Interviewer: The target is nicotinamidase from Actinomycetes, with this sequence: MRALIIVDVQNDFCPGGALGTGRGDEVAAMIGNYQVSELAEQNAYAHVVATQDWHIEPGGHFSDNPDFIDSWPRHCVADTDGARLHGAVKTDRIDAFFRKGEYEAAYSGFEGRAEGVPLADWLRERGVTKFDVVGIATDHCVRATVLDGLQAGFEVRVLTGMCAAVDNARGDAALEEMEDAGAELV

The starting binder is: GRRRRRRRYSEEEERRFRFAQVYNYGQNYLQRLQRKFENGEFDEEFEEIKKMLETLLDRMKEYAGEDDPRYKDFKKKFEKIAELADQ

Designer: All structures and outcomes here come from computation, not from experiment.

Interviewer: Does the binder variant with Arg32 to Ser and Arg59 to His lose affinity for the target?

Designer: No, predicted affinity is preserved, and the starting design remains the running best. Ser32 gives up arginine's hydrogen bond to the target's Gly17 backbone, but binder Asn28 switches from target Gly20 to Gly16 and Gly17, perhaps compensating. His59 loses the bond to target Asn65 while still holding Pro66 and Asp67.

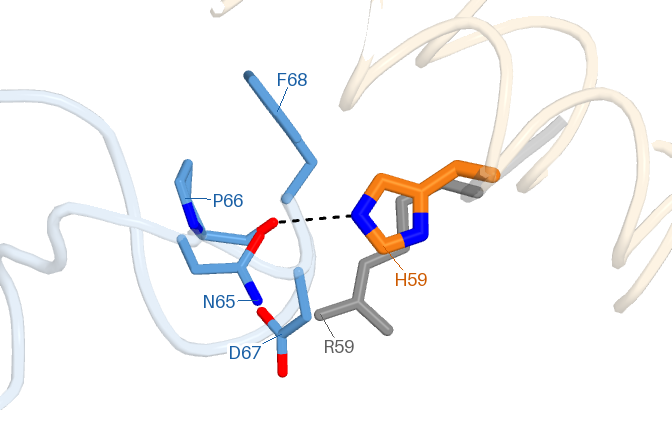
Arg59 to His, with the old side chain gray, the new one orange, and target Asn65, Pro66, Asp67 and Phe68 blue. Dashes in these pictures mark polar contacts in a single prediction; some don't hold up in repeat predictions, and the text doesn't count them.

Interviewer: Is the variant with Tyr25 to Ile and Tyr29 to Val worth pursuing for binding?

Designer: No, it is predicted to bind far worse. Binder Tyr25 lies against target Leu19, Phe68, Trp72 and Val166, whereas isoleucine reaches only Phe68 and Trp72. Val29 loses tyrosine's packing and hydrogen bond with target Ala18, and the binder shifts. These shorter, branched side chains probably cannot fill the space, though their effects aren't separated.

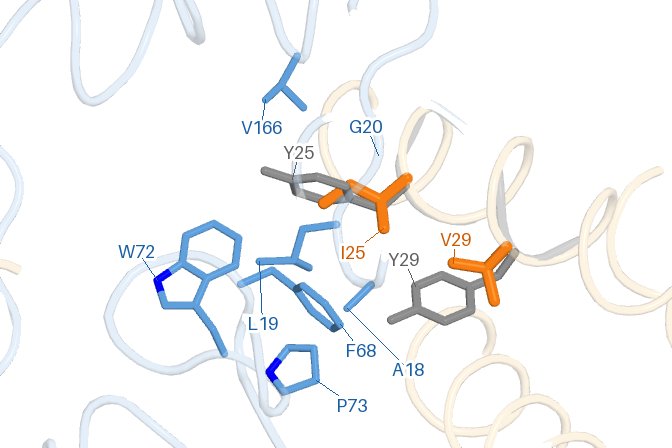
Tyr25 to Ile and Tyr29 to Val, with target Ala18, Leu19, Phe68, Trp72 and Val166.

Interviewer: Rate Arg8 to Lys as a modification to the binder.

Designer: Neutral for predicted binding, most likely. This loop arginine has no stable partner, while lysine rests against target Glu177 and forms a salt bridge with Asp180. Exposed salt bridges often add little, because water competes for the charges.

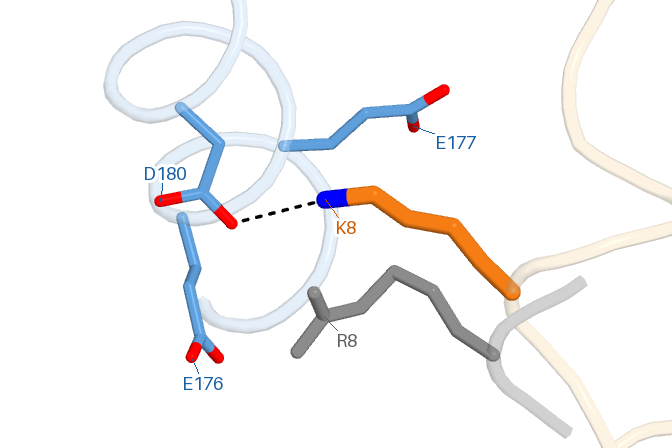
Arg8 to Lys, with target Glu176, Glu177 and Asp180.

Interviewer: Would Tyr9 to Glu with Asn28 to Ser be a step backward?

Designer: No, the prediction is more like standing still. Tyr9, in a binder loop, only grazes target Ala173, so there is little to lose. Ser28 drops the hydrogen bond to the target's Gly20 backbone, possibly offset by a new one from binder Arg32 to target Gly16.

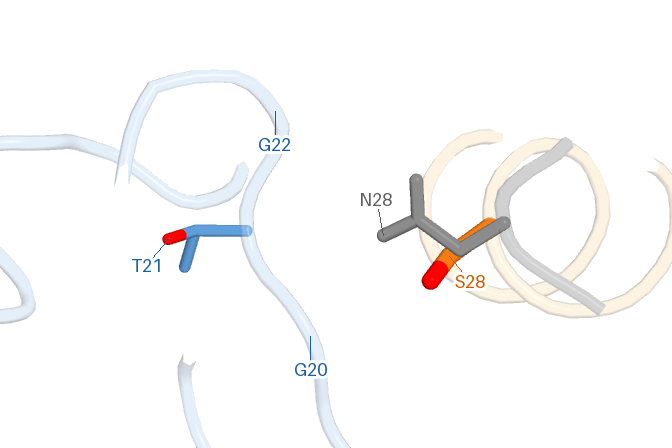
Asn28 to Ser, with target Gly20, Thr21 and Gly22.

Interviewer: Should Arg8 to Lys with Tyr29 to Ile be considered a downgrade from the running best?

Designer: Yes, a large predicted downgrade. The binder can't be placed reliably, so there are no new contacts to read. Since Lys8 alone is neutral, the likely cause is Ile29, which lacks the reach and hydroxyl that let tyrosine bond to the target's Ala18 backbone.

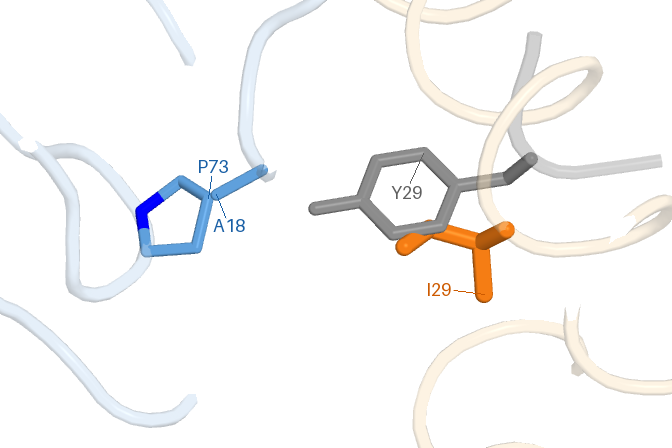
Tyr29 to Ile, with target Ala18 and Pro73.

Interviewer: Does Arg32 to Ala with Leu56 to Glu disrupt association with the target?

Designer: Yes, modelled association is severely disrupted, and no trustworthy arrangement emerges. Leu56, on the binder's third helix, normally covers target Phe68, where a charged carboxylate would be a poor match. I suspect that mutation, since serine is tolerated at binder position 32, but neither change is tested alone.

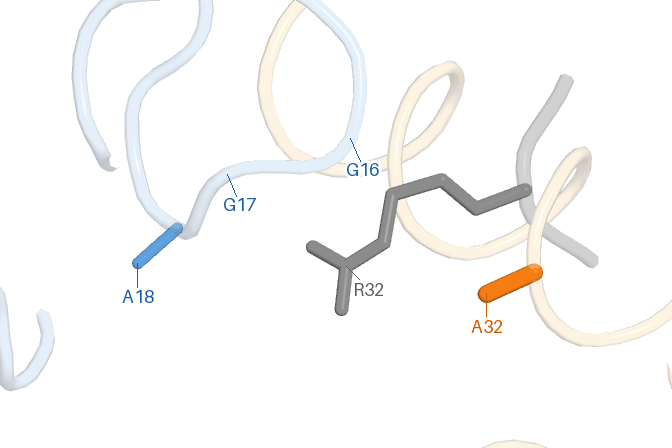
Arg32 to Ala, with target Gly16, Gly17 and Ala18.

Interviewer: Does the variant with Gln21 to His and Arg59 to Tyr lose affinity?

Designer: Yes, much of the predicted affinity is lost. Gln21, on the binder's second helix, hydrogen bonds to target His140, Arg170 and the Phe68 backbone. Histidine keeps only the Phe68 bond, though it also leans on Phe68 and Trp72. Tyr59 stays against target Asp67 but loses the backbone bonds to Asn65 and Pro66. Either mutation, or both, could be responsible.

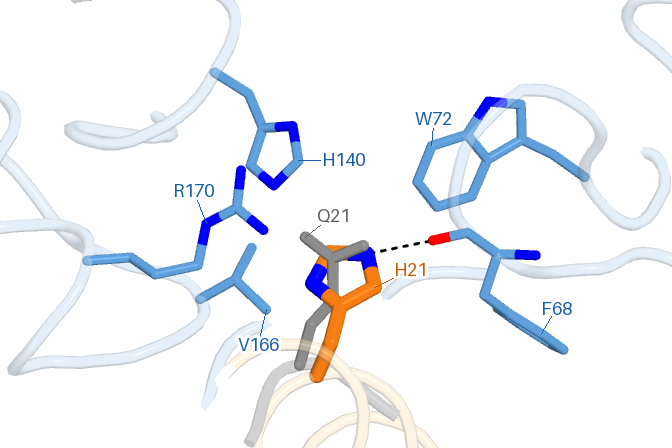
Gln21 to His, with target Phe68, Trp72, His140 and Arg170.

Interviewer: Is the Arg32 to Met variant worth pursuing?

Designer: Yes, it is predicted to bind better and becomes the running best. Methionine keeps the packing against target Gly16 without the bond to Gly17. Binder Asn24 gains a bond to the target's Val166 backbone, and binder Asn28 moves its bonding from target Gly20 to Gly16 and Gly17. That move also occurs in the Ser32 variant without a gain, so a long, uncharged side chain against the glycine may be what helps.

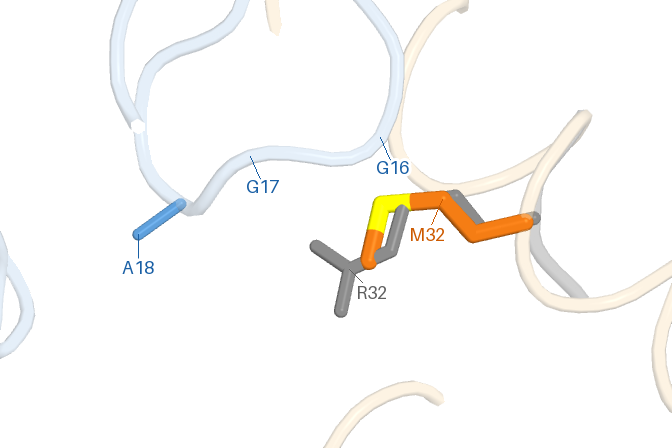
Arg32 to Met, with target Gly16, Gly17 and Ala18.

Interviewer: How do you rate adding Arg2 to Ser and Ala20 to Asn?

Designer: Beneficial, most likely, by the prediction, and both join Met32 in the running best. Binder position 2 has no lasting target contact either way. Asn20 sits against target Asp167, as alanine does. Binder Tyr9 and Gln21 gain packing on target Ala173 and Val166 respectively, while binder Asn24 loses its Val166 packing and Asp167 bond. These contacts don't clearly explain the gain or assign it to one mutation.

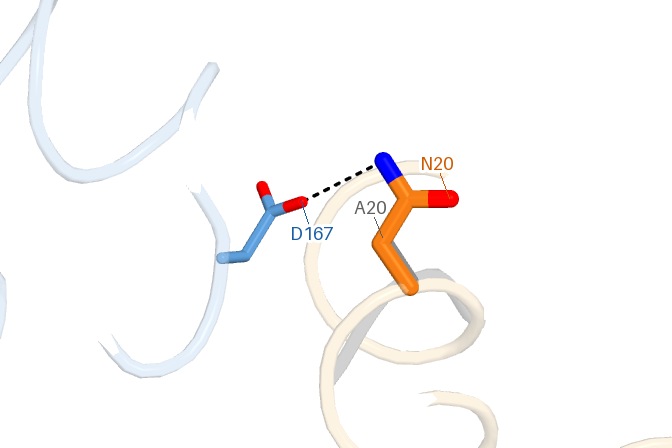
Ala20 to Asn, with target Asp167.

Interviewer: Would Arg18 to Met be a step backward for this binder?

Designer: Yes, computed binding worsens. Both side chains lie against target Ile69. Elsewhere, binder Gln21 loses touch with target Val166 and binder Asn24 regains its bond to target Asp167. Arginine's charge may matter, but the contacts don't settle it.

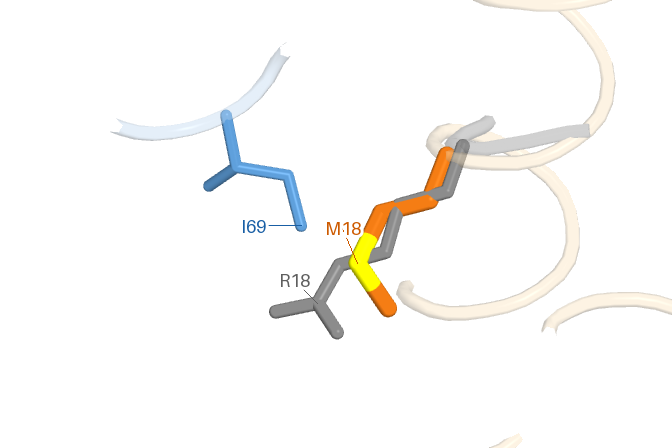
Arg18 to Met, with target Ile69.

Interviewer: Is the Arg8 to Pro variant a downgrade from the running best?

Designer: No, essentially a lateral move in the prediction, and it isn't kept. In the running best, binder Arg8 now meets target Glu177 and forms a salt bridge with Asp180. Proline gives that up at no evident cost, again suggesting that this pairing contributes little.

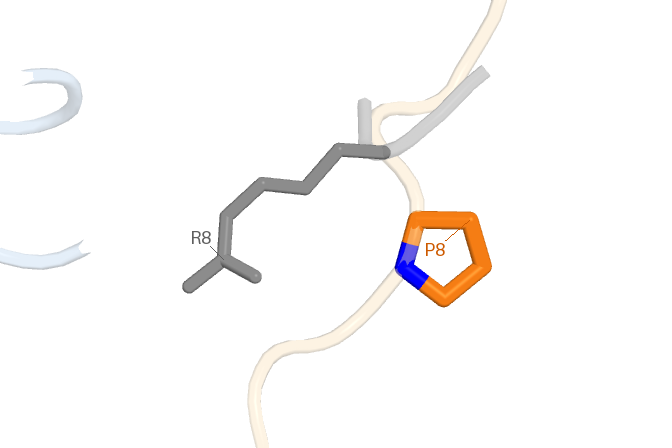
Arg8 to Pro, with the old binder laid onto the new pose and no target residue near enough to draw.

Interviewer: Does Asn28 to Thr disrupt the binder's association with the target?

Designer: Yes, association is expected to weaken. The asparagine amide bonds to the backbone of target Gly16 and Gly17 and rests on Gly20, while threonine merely brushes Gly20. Serine's earlier tolerance here may depend on binder Arg32 supplying a replacement bond, which the Met32 side chain cannot donate.

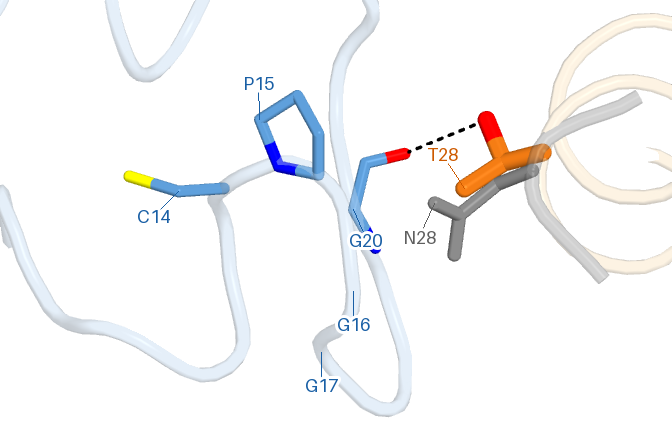
Asn28 to Thr, with target Gly16, Gly17 and Gly20.

Interviewer: Does the variant with Arg18 to Met and Tyr25 to Met lose affinity?

Designer: Yes, predicted affinity falls sharply. Met18 still touches target Ile69, and alone it does less harm, so Met25 probably adds to the damage. It retains target Leu19, Phe68 and Val166 but loses Trp72, suggesting that a flexible chain can't cover this hydrophobic patch as a broad ring does.

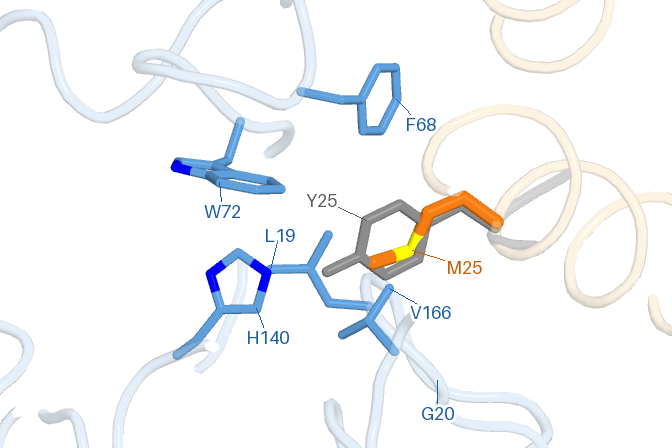
Tyr25 to Met, with target Leu19, Phe68, Trp72 and Val166.

Interviewer: Is the Arg59 to Ala variant worth pursuing for binding?

Designer: No, it is modelled to bind worse. Arginine reaches from the binder's third helix to bond with the backbone of target Asn65 and Pro66 and lie along Asp67. Alanine makes none of those contacts, which likely loosens the hold on that loop.

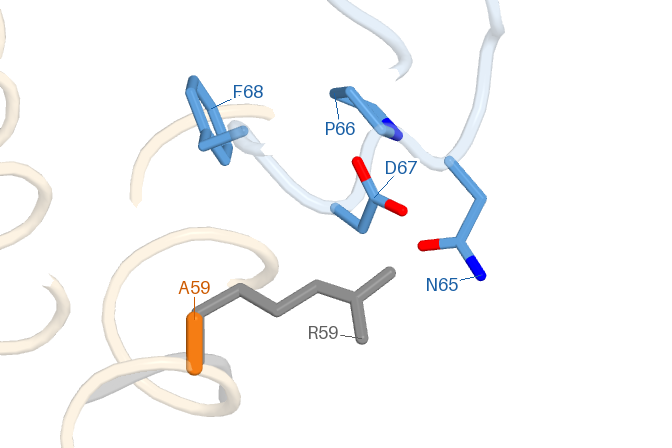
Arg59 to Ala, with target Asn65, Pro66, Asp67 and Phe68.

Interviewer: Rate Asn20 to Ser combined with Arg59 to Ala.

Designer: Very harmful to predicted binding, most likely. Ala59 again leaves the target loop, and now binder Tyr63 also loses its bond to target Asp67, and binder Gln21 its contact with target Val166. Ser20 still touches target Asp167. Even so, the drop exceeds that of Ala59 alone, suggesting that Asn20 helps, perhaps by positioning its neighbours.

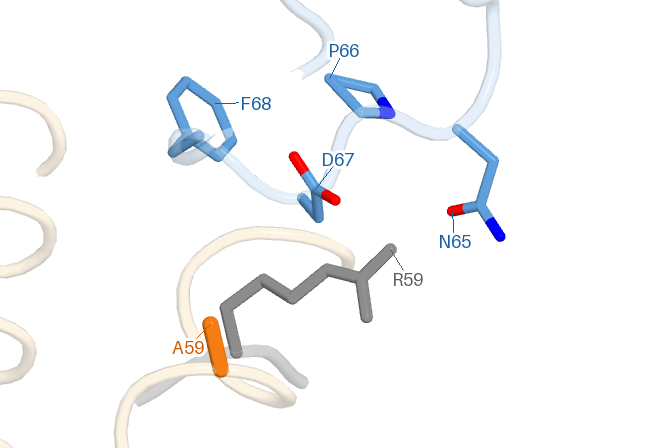
Arg59 to Ala in the paired variant, with target Asn65, Pro66, Asp67 and Phe68.

Interviewer: Would Arg6 to Phe with Tyr25 to Phe be a step backward?

Designer: No, predicted binding stands about still, and the running best is unchanged. Position 6, in the binder's first helix, has no stable target contact before or after. Phe25 keeps tyrosine's packing with target Leu19, Phe68, Trp72 and Val166, so the ring appears to matter more than the hydroxyl.

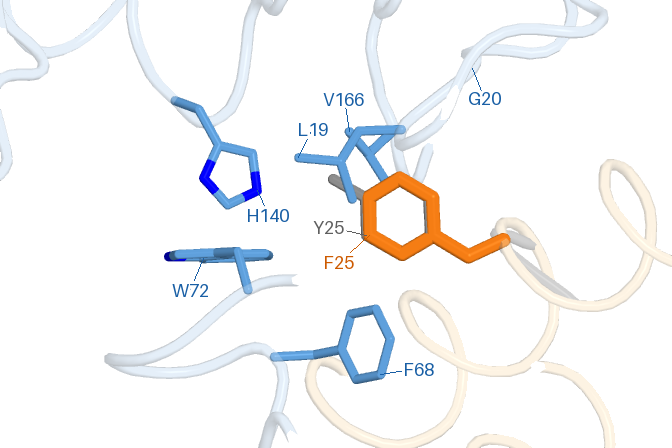
Tyr25 to Phe, with target Leu19, Phe68, Trp72 and Val166.

Interviewer: Which design is best overall?

Designer: The one carrying Arg2 to Ser, Ala20 to Asn and Arg32 to Met. It is predicted to bind better than the start, with a confidently modelled interface. Its sequence is: GSRRRRRRYSEEEERRFRFNQVYNYGQNYLQMLQRKFENGEFDEEFEEIKKMLETLLDRMKEYAGEDDPRYKDFKKKFEKIAELADQ

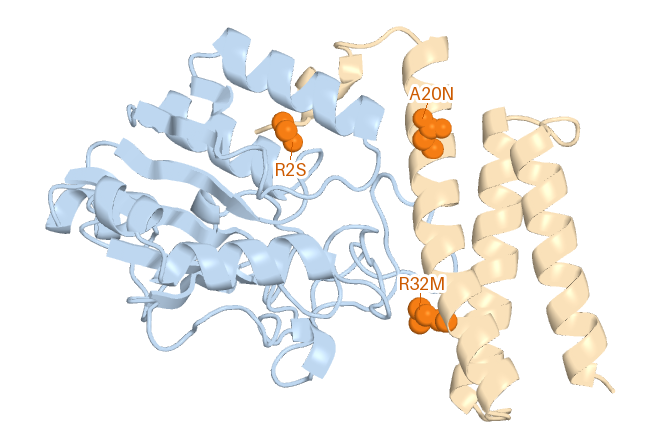
The final complex, with the target pale blue, the binder pale orange, and side chains that differ from the start as orange spheres.

Interviewer: What does this target want from a binder?

Designer: The predictions favor hydrophobic cover around target Phe68 and Trp72, supplied by the binder's second and third helices. That means an aromatic ring at binder position 25, tyrosine or phenylalanine, alongside Val22, Met52 and Leu56.

Around that patch, they favor side chains that hydrogen bond to the backbone of the target's loops: binder Gln21, Asn28, Tyr29 and Arg59, with histidine apparently tolerated at 59. They also prefer methionine at binder position 32, arginine at 18 and probably asparagine at 20, while positions 6, 8 and 9 seem permissive.

They argue against Thr28, Ala59 and Met18 in the binder. Paired mutations, with less certainty, also warn against nonaromatic residues at 25 or 29, a negative charge at 56 and histidine at 21.